Researcher: The target is an NlpC/P60 domain-containing protein from Hortaea werneckii: MRLSTIFATLVATATALEPAPLEERKAGDGKDIVKYARKAIGVPYVWGGGDCNGKTGGGFDCSGLNVYSLCKATGEELPPNSQMQYDSYKKHGGKRVKWQDAKPGDLYYFGRNGDCKTGIEHTNIMSKKGHVINAPREGEYVSETPFWRESNGLEICPYALRFW

The starting design is an 88-residue minibinder: MSNHEKEKKKKEEIRELKKEIKKLEKEVKKVHGDPELVSMLTEEDFDNLDAIFPRLFSMADKLSDRESYEKVEEIYKIKVEIYKMANN

A model of the two together, with the target as the first chain:
């Protein structure tokens, strides 16, 4: 029986499409994360957009903006899915902070009807007190806006994530 | 390379992606439906399973294939359930 290899055969099929690794990992603080996120202001929202090198397909989506910003600021590459980012924070050197205690560069996450266990559908980056850098939706652009706790059935998750 | 050739190659890559997602779905659902298999999973098995998802999400993103991306999300939720079963 091959119990120790149940999923091993599936791992090899994706290697041809892996993003290029960053040349150098940087130590950063939250201000570096905000700095790179601000470089994205004015870029269109594009579903599936963003990787470690910048916009893809002409833009960023919410989780791709996080991938870009952290890659550039710290050298750490987050997975390109917001729920997986939230779940796997320890593997990427992150820690939880209460959303109320977030500092610039911390990542907010939002769950459908408050379900942060499997229902995370949005994320943005705290840029300064009371404000976020947000890749909102198709037809709109990355922008810095006032902080919000709830929008269109999404509710802020109890913890923000800090990767700095 | 012509735009037509690019689109044909992209469609073939999407087809291959869907094949790999279907294989993953089958194996994940098989394990989820069998508590004995879940109890036999090792840390290496979870590491291997977890390594698959970022790749598949990234492939779906690069190919702009929302259907595949959403399917990977569904399978990821099942993986979370398997993890809970194994740790309880």
């Amino acid at each position: 029986m091959r119990l120790s290899t149940i999923f091993a055969t599936l791992v090899a099929t994706a290697t041809a499409l892996e993003p290029a690794p960053l040349e150098e990992r940087k130590a950063g603080d939250g201000k570096d994360i905000v700095k790179y996120a601000r470089k994205a202001i004015g870029v269109p929202y594009v579903w599936g957009g963003g990787d470690c090198n910048g916009k893809t397909g002409g833009g960023f989506d919410c989780s791709g903006l996080n991938v870009y910003s952290l890659c550039k600021a710290t050298g750490e590459e987050l997975p390109p899915n917001s729920q997986m980012q939230y779940d796997s924070y320890k593997k990427h050197g992150g820690k939880r902070v209460k959303w109320q205690d977030a500092k610039p560069g911390d990542l907010y996450y939002f769950g459908r009807n408050g379900d942060c266990k499997t229902g995370i559908e949005h994320t943005n980056i705290m840029s300064k007190k009371g404000h976020v850098i947000n890749a909102p939706r198709e037809g709109e652009y990355v922008s810095e806006t006032p902080f919000w706790r709830e929008s269109n059935g999404l509710e802020i998750c109890p913890y923000a994530l800090r990767f700095w | 390379m012509s735009n037509h050739e690019k689109e044909k190659k992209k469609k073939e890559e999407i087809r291959e992606l869907k094949k790999e997602i279907k294989k993953l779905e089958k194996e994940v659902k098989k394990v989820h439906g069998d508590p004995e298999l879940v109890s036999m999973l090792t840390e290496e098995d979870f590491d291997n399973l977890d390594a698959i998802f970022p790749r598949l999400f990234s492939m779906a993103d690069k190919l702009s294939d929302r259907e595949s991306y959403e399917k990977v999300e569904e399978i990821y939720k099942i993986k979370v359930e398997i993890y809970k079963m194994a740790n309880n």

Where do they meet?

Modeller: Binder helices 1 to 3 lie against the target's hydrophobic N-terminal helix, from Leu3 to Ala14. Helices 3 and 4 cover a patch around target Trp47, Pro80, Asn81 and Met84, bordered by charged residues. All structures and binding effects here are computed, not measured. Each step builds on the best design so far, and residues are the binder's unless marked as the target's.

Researcher: What is the expected affinity change for p.Arg55Val + p.Phe57Thr?

Modeller: A large decrease. In helix 3, Arg55 rests against target Ala14, and Phe57 against target Pro80 and Asn81. Shorter, beta-branched replacements may cover less surface and weaken the helix, but the variant has no reliable placement.

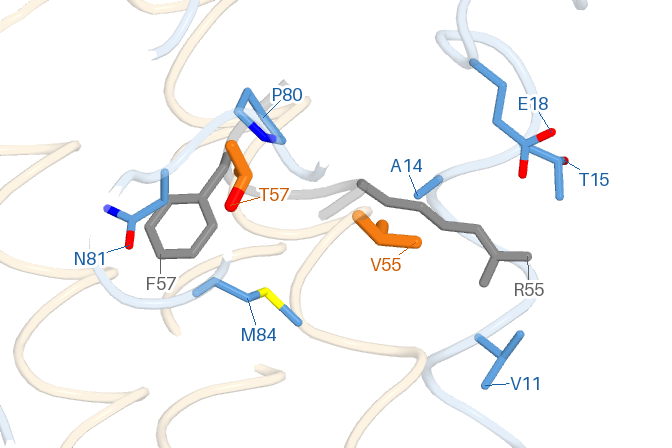
p.Arg55Val + p.Phe57Thr overlaid on the earlier pose, with old side chains gray, new ones orange, and target residues, including Ala14, Pro80 and Asn81, blue. These views use one predicted model apiece and draw its polar contacts as dashes; the description keeps to bonds found in a majority of the models.

Researcher: Is predicted binding preserved with p.Asp65Tyr + p.Lys77Gln?

Modeller: No, it is greatly reduced. Loop residue Asp65 only grazes target Trp47, while Lys77 in helix 4 meets target Thr118. No convincing complex forms, so I cannot separate the added bulk from the lost charges.

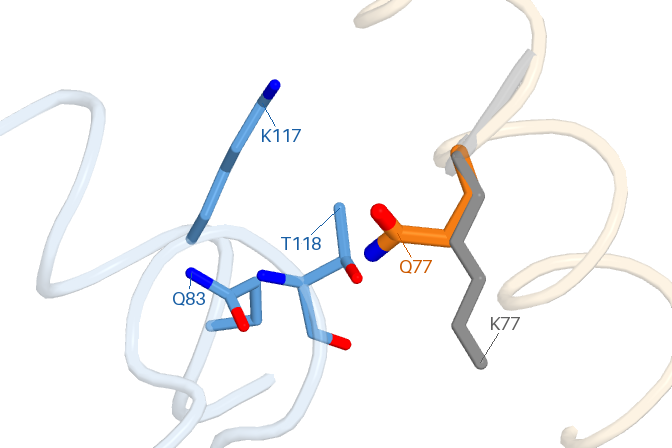
p.Lys77Gln on the earlier pose, near target Lys117 and Thr118.

Researcher: After p.Asp45Leu + p.Lys84Arg, does modelled binding go down?

Modeller: Yes, it goes down. Leu45 loses the aspartate's contact with target Ser4, and Arg84 puts positive charge close to target Lys117, probably repelling it. The binder shifts, giving up contacts with target Phe7 and Leu10.

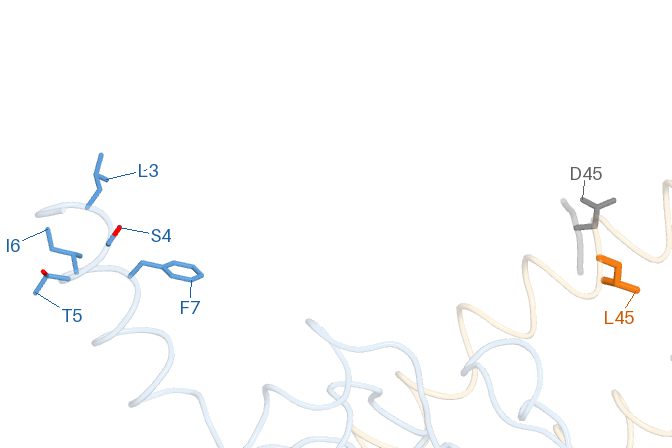
p.Asp45Leu near target Ser4 and Phe7.

Researcher: Is p.Phe53Val + p.Lys62Leu predicted to be deleterious?

Modeller: Yes, severely. Phe53 lies against target Met84, whereas Lys62 has no lasting partner. Losing the ring against methionine is a plausible cause, though the variant's placement is uncertain.

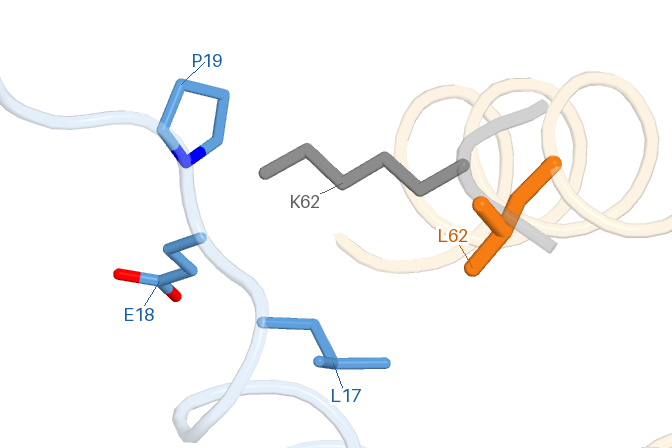
p.Lys62Leu on the earlier pose, with target Leu17, Glu18 and Pro19.

Researcher: How is affinity expected to change with p.Asp47Thr + p.Tyr76Phe?

Modeller: It falls sharply. Asp47 brushes target Lys91, and Tyr76 contacts target Gln83 and Met84 while hydrogen-bonding to target Asp87. Phenylalanine lacks that hydroxyl and threonine lacks the charge. Either loss could matter, and no dependable pose remains.

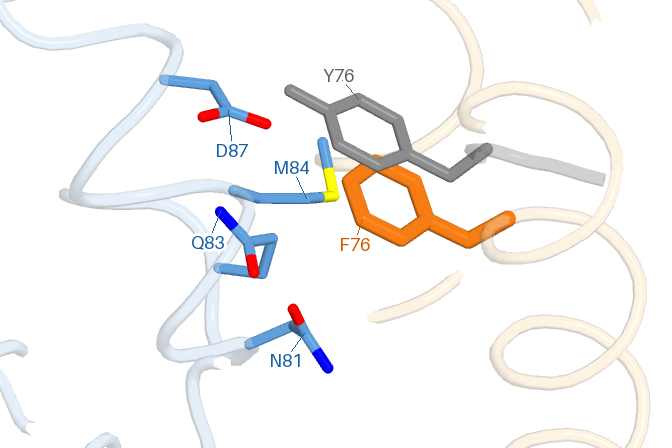
p.Tyr76Phe beside target Gln83, Met84 and Asp87.

Researcher: Does p.Arg55Glu + p.Arg66Lys preserve computed binding?

Modeller: No, it is much weaker, with no trustworthy pose. Arg55 originally meets target Ala14, while Arg66 lies against target Trp47 and forms a salt bridge with target Glu138. Lysine keeps the charge but lacks the flat guanidinium group, which may suit tryptophan better.

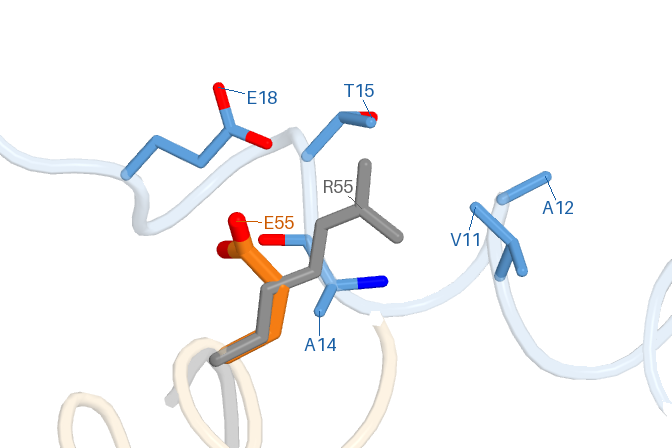
p.Arg55Glu on the earlier pose, near target Ala14 and Glu18.

Researcher: Does predicted binding drop after p.Leu49Asp + p.Arg66Lys?

Modeller: Yes, steeply. Leu49 sits against target Phe7, where a carboxylate would probably be costly to bury, although the new contacts are unresolved. Both variants carrying Lys66 fare badly, but neither isolates it.

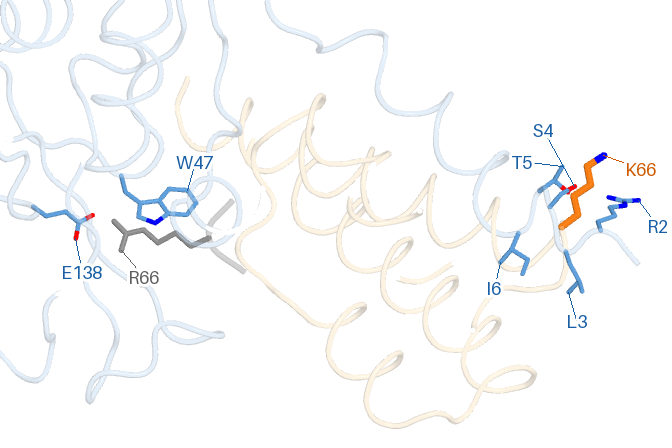
p.Arg66Lys on the earlier pose, with target Trp47 and Glu138.

Researcher: Is p.Arg55Tyr + p.Lys77Asn expected to harm binding?

Modeller: Yes, badly. The original residues touch target Ala14 and Thr118, respectively. A rigid ring may fit poorly, or asparagine may fall short; without a reliable pose, both are guesses. The start remains the best design so far.

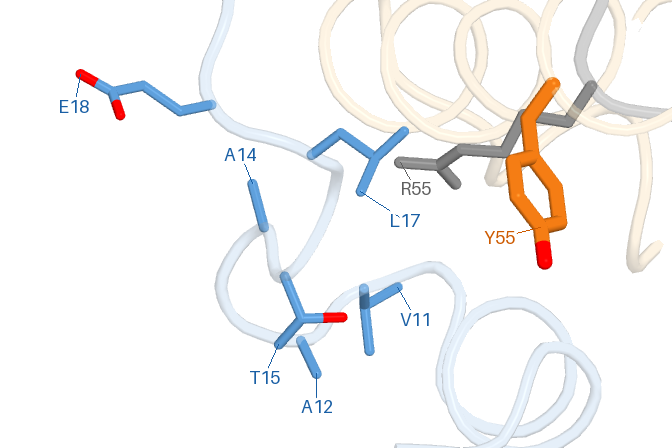
p.Arg55Tyr near target Ala14, Leu17 and Glu18.

Researcher: What affinity change is predicted for p.Leu37Phe + p.Lys84Asp?

Modeller: A large increase. In helix 2, Phe37 keeps leucine's contact with target Leu3 and also reaches target Ile6. In helix 4, Asp84 turns a glancing approach between like charges into a salt bridge with target Lys117. Both may help, and both are carried forward.

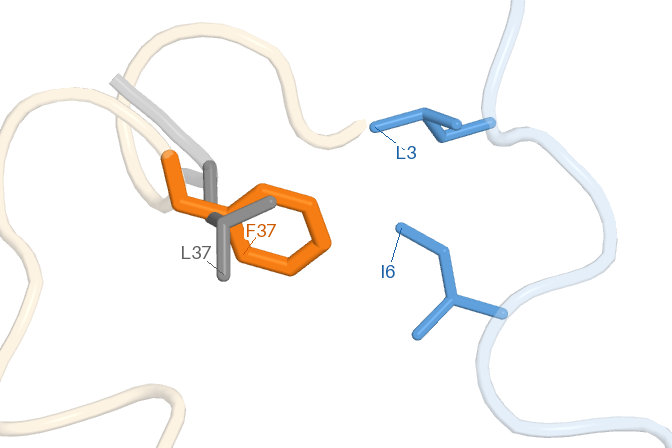
p.Leu37Phe beside target Leu3 and Ile6.

Researcher: Is modelled binding retained with p.Phe57Trp + p.Val80Ile?

Modeller: No, it is greatly reduced. Phe57 already touches target Pro80 and Asn81, and Val80 touches target Thr118. Enlarging them may overcrowd the interface, though the variant cannot be placed with confidence.

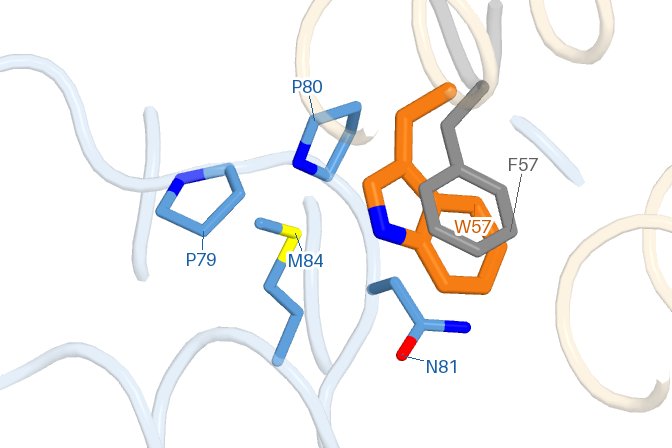
p.Phe57Trp on the earlier pose, near target Pro80, Asn81 and Met84.

Researcher: After p.Glu20Ile + p.Ser64Met, does expected affinity fall?

Modeller: Yes, it falls. In helix 1, Ile20 reaches target Thr13 and Leu17, where glutamate has no stable contact. Met64, like serine, only skims target Trp47. Contacts are also gained elsewhere, so they do not explain the decline.

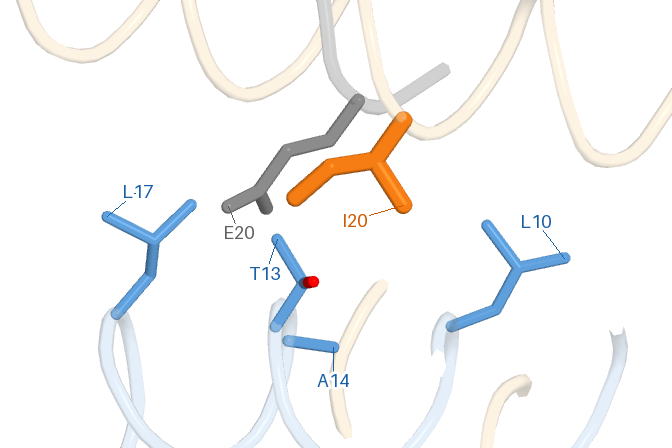
p.Glu20Ile beside target Thr13 and Leu17.

Researcher: Is p.Tyr69Phe + p.Val80Gln deleterious in the predictions?

Modeller: Yes, strongly. Phe69 stays against target Trp47 but loses tyrosine's hydrogen bonds to target Asn81 and the backbone of target Pro80. Gln80 trades contact with target Thr118 for a hydrogen bond to target Asp87. The missing hydroxyl is a likely contributor, though not isolated.

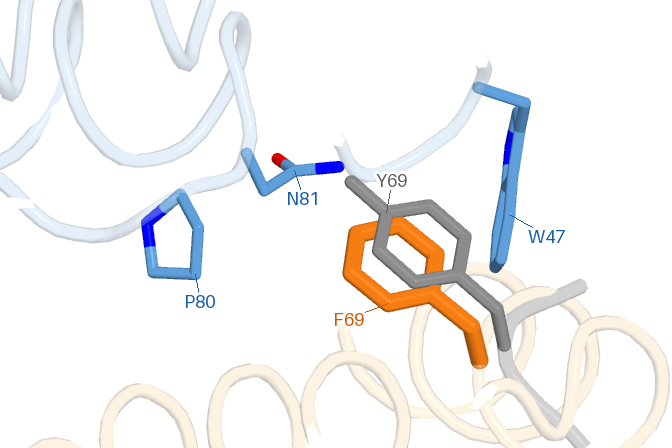
p.Tyr69Phe with target Trp47, Pro80 and Asn81.

Researcher: What is the expected effect of p.Glu44Ile + p.Asp61His on affinity?

Modeller: A decrease. Position 44 has no steady partner either way. Binder Asp61 touches only target Gly48; histidine adds hydrogen bonds to that residue's backbone and the target's own Asp61. However, the binder shifts and loses contacts with target Phe7, Leu10 and Pro79, perhaps outweighing the gain.

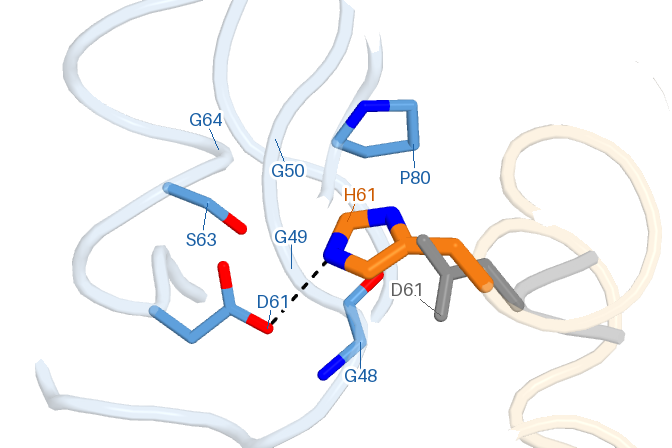
p.Asp61His near target Gly48, Asp61 and Pro80.

Researcher: Does predicted binding hold with p.Glu27Asp + p.Tyr76Gln?

Modeller: No, it drops sharply, leaving no clear pose. Glu27 leans on target Leu10, and aspartate is shorter. Glutamine can hydrogen-bond, but probably cannot reproduce both Tyr76's reach to target Asp87 and its ring against target Met84.

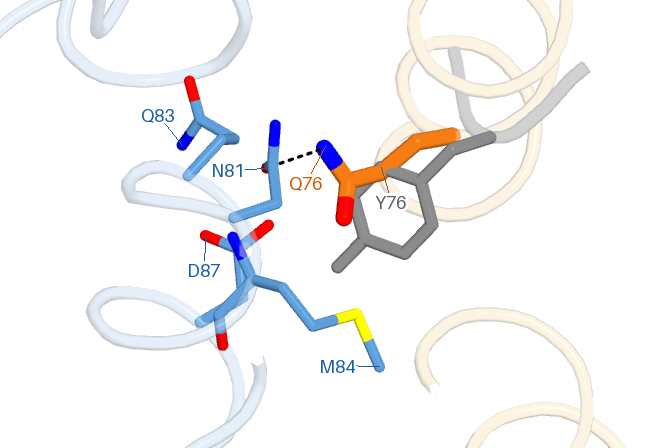
p.Tyr76Gln beside target Gln83, Met84 and Asp87.

Researcher: Does computed binding go down after p.Ser58Lys + p.Asp61Lys?

Modeller: No, it goes up instead. Ser58 merely brushes target Pro80, whereas Lys58 forms a salt bridge with target Glu77. Lys61 keeps the contact with target Gly48, pairs with target Asp61, and hydrogen-bonds to target Ser63 and the backbone of target Pro80. Positive charge on helix 3 seems to suit these acidic neighbours. Both mutations join the best design so far.

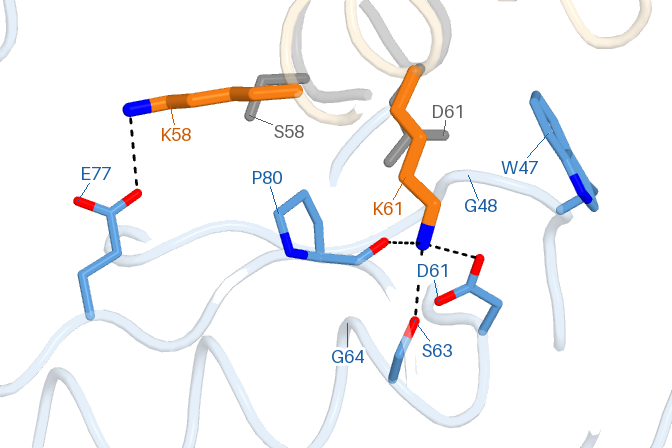
p.Ser58Lys + p.Asp61Lys with target Asp61, Ser63, Glu77 and Pro80.

Researcher: Is p.Leu49Phe + p.Met59Asn predicted to impair binding?

Modeller: No, it is about neutral, and is not kept. Phe49 meets target Phe7 as leucine does, suggesting either hydrophobic side chain serves. Position 59 has no regular target contact before or after.

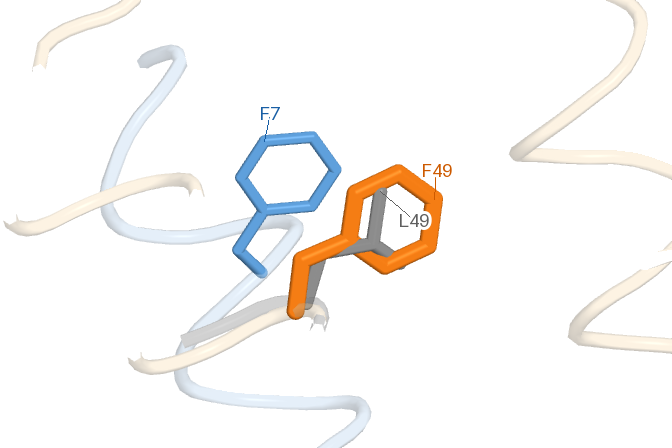
p.Leu49Phe beside target Phe7.

Researcher: What affinity change is expected from p.Lys61Asn + p.Lys62Phe?

Modeller: None to speak of, so the lysines stay. Asn61 touches target Gly48 but loses the salt bridge and hydrogen bonds, while position 62 remains unengaged. Lys61's network may therefore matter less than it appears, or Lys58's added contact with target Pro80 may compensate.

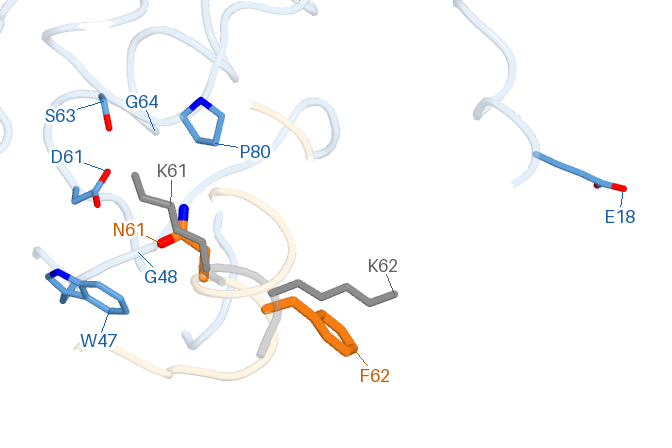
p.Lys61Asn + p.Lys62Phe with target Glu18, Gly48, Asp61 and Ser63.

Researcher: Is modelled binding preserved with p.Phe37Ile + p.Arg55Thr?

Modeller: Yes, essentially preserved, though the pair is not adopted. Phe37 by now only grazes target Leu3, and Ile37 has no steady contact. Arg55 rests on target Ala14 and Leu17, while Thr55 just skims target Ala14 and Glu18. Neither larger side chain seems essential here.

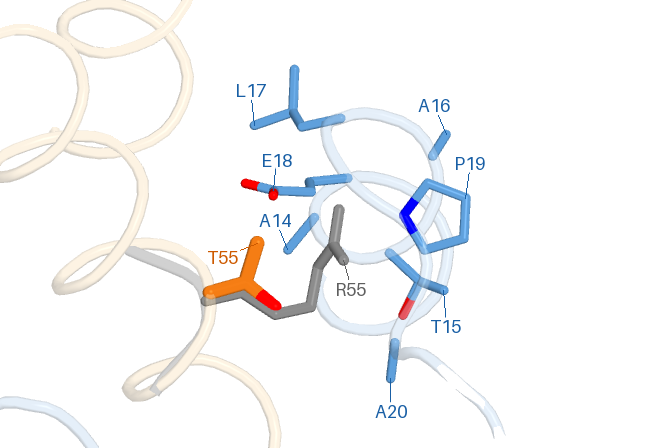
p.Arg55Thr near target Ala14, Leu17 and Glu18.

Researcher: Which design is best overall?

Modeller: The one carrying p.Leu37Phe + p.Ser58Lys + p.Asp61Lys + p.Lys84Asp, with a confidently modelled interface and far better predicted binding than the start: MSNHEKEKKKKEEIRELKKEIKKLEKEVKKVHGDPEFVSMLTEEDFDNLDAIFPRLFKMAKKLSDRESYEKVEEIYKIKVEIYDMANN

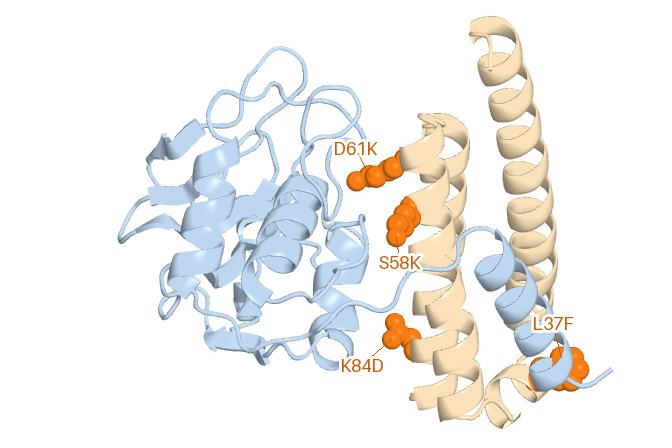
The final complex, with the target pale blue, the binder pale orange and side chains that differ from the start as orange spheres.

Researcher: What does this target want from a binder?

Modeller: The predictions favor an aromatic centre: Phe53 and Phe57 over the target's Pro80 and Met84 patch, Tyr69 hydrogen-bonding to target Pro80 and Asn81, and Tyr76 to target Asp87. Along the target's N-terminal helix, they favor hydrophobic side chains at binder positions 24, 49 and 52.

Around that centre, they favor complementary charges: Asp84 facing target Lys117, Lys58 facing target Glu77, and Arg66 facing target Glu138. Lysine suits position 61, although asparagine appears tolerated.

They disfavor resizing the central aromatics, removing the tyrosine hydroxyls, shortening Lys77, or placing an acid at 49 or a positive charge at 84. Because the mutations come in pairs, each preference is an inference. Extra contacts alone do not ensure better predicted binding, particularly when the binder shifts and loses others.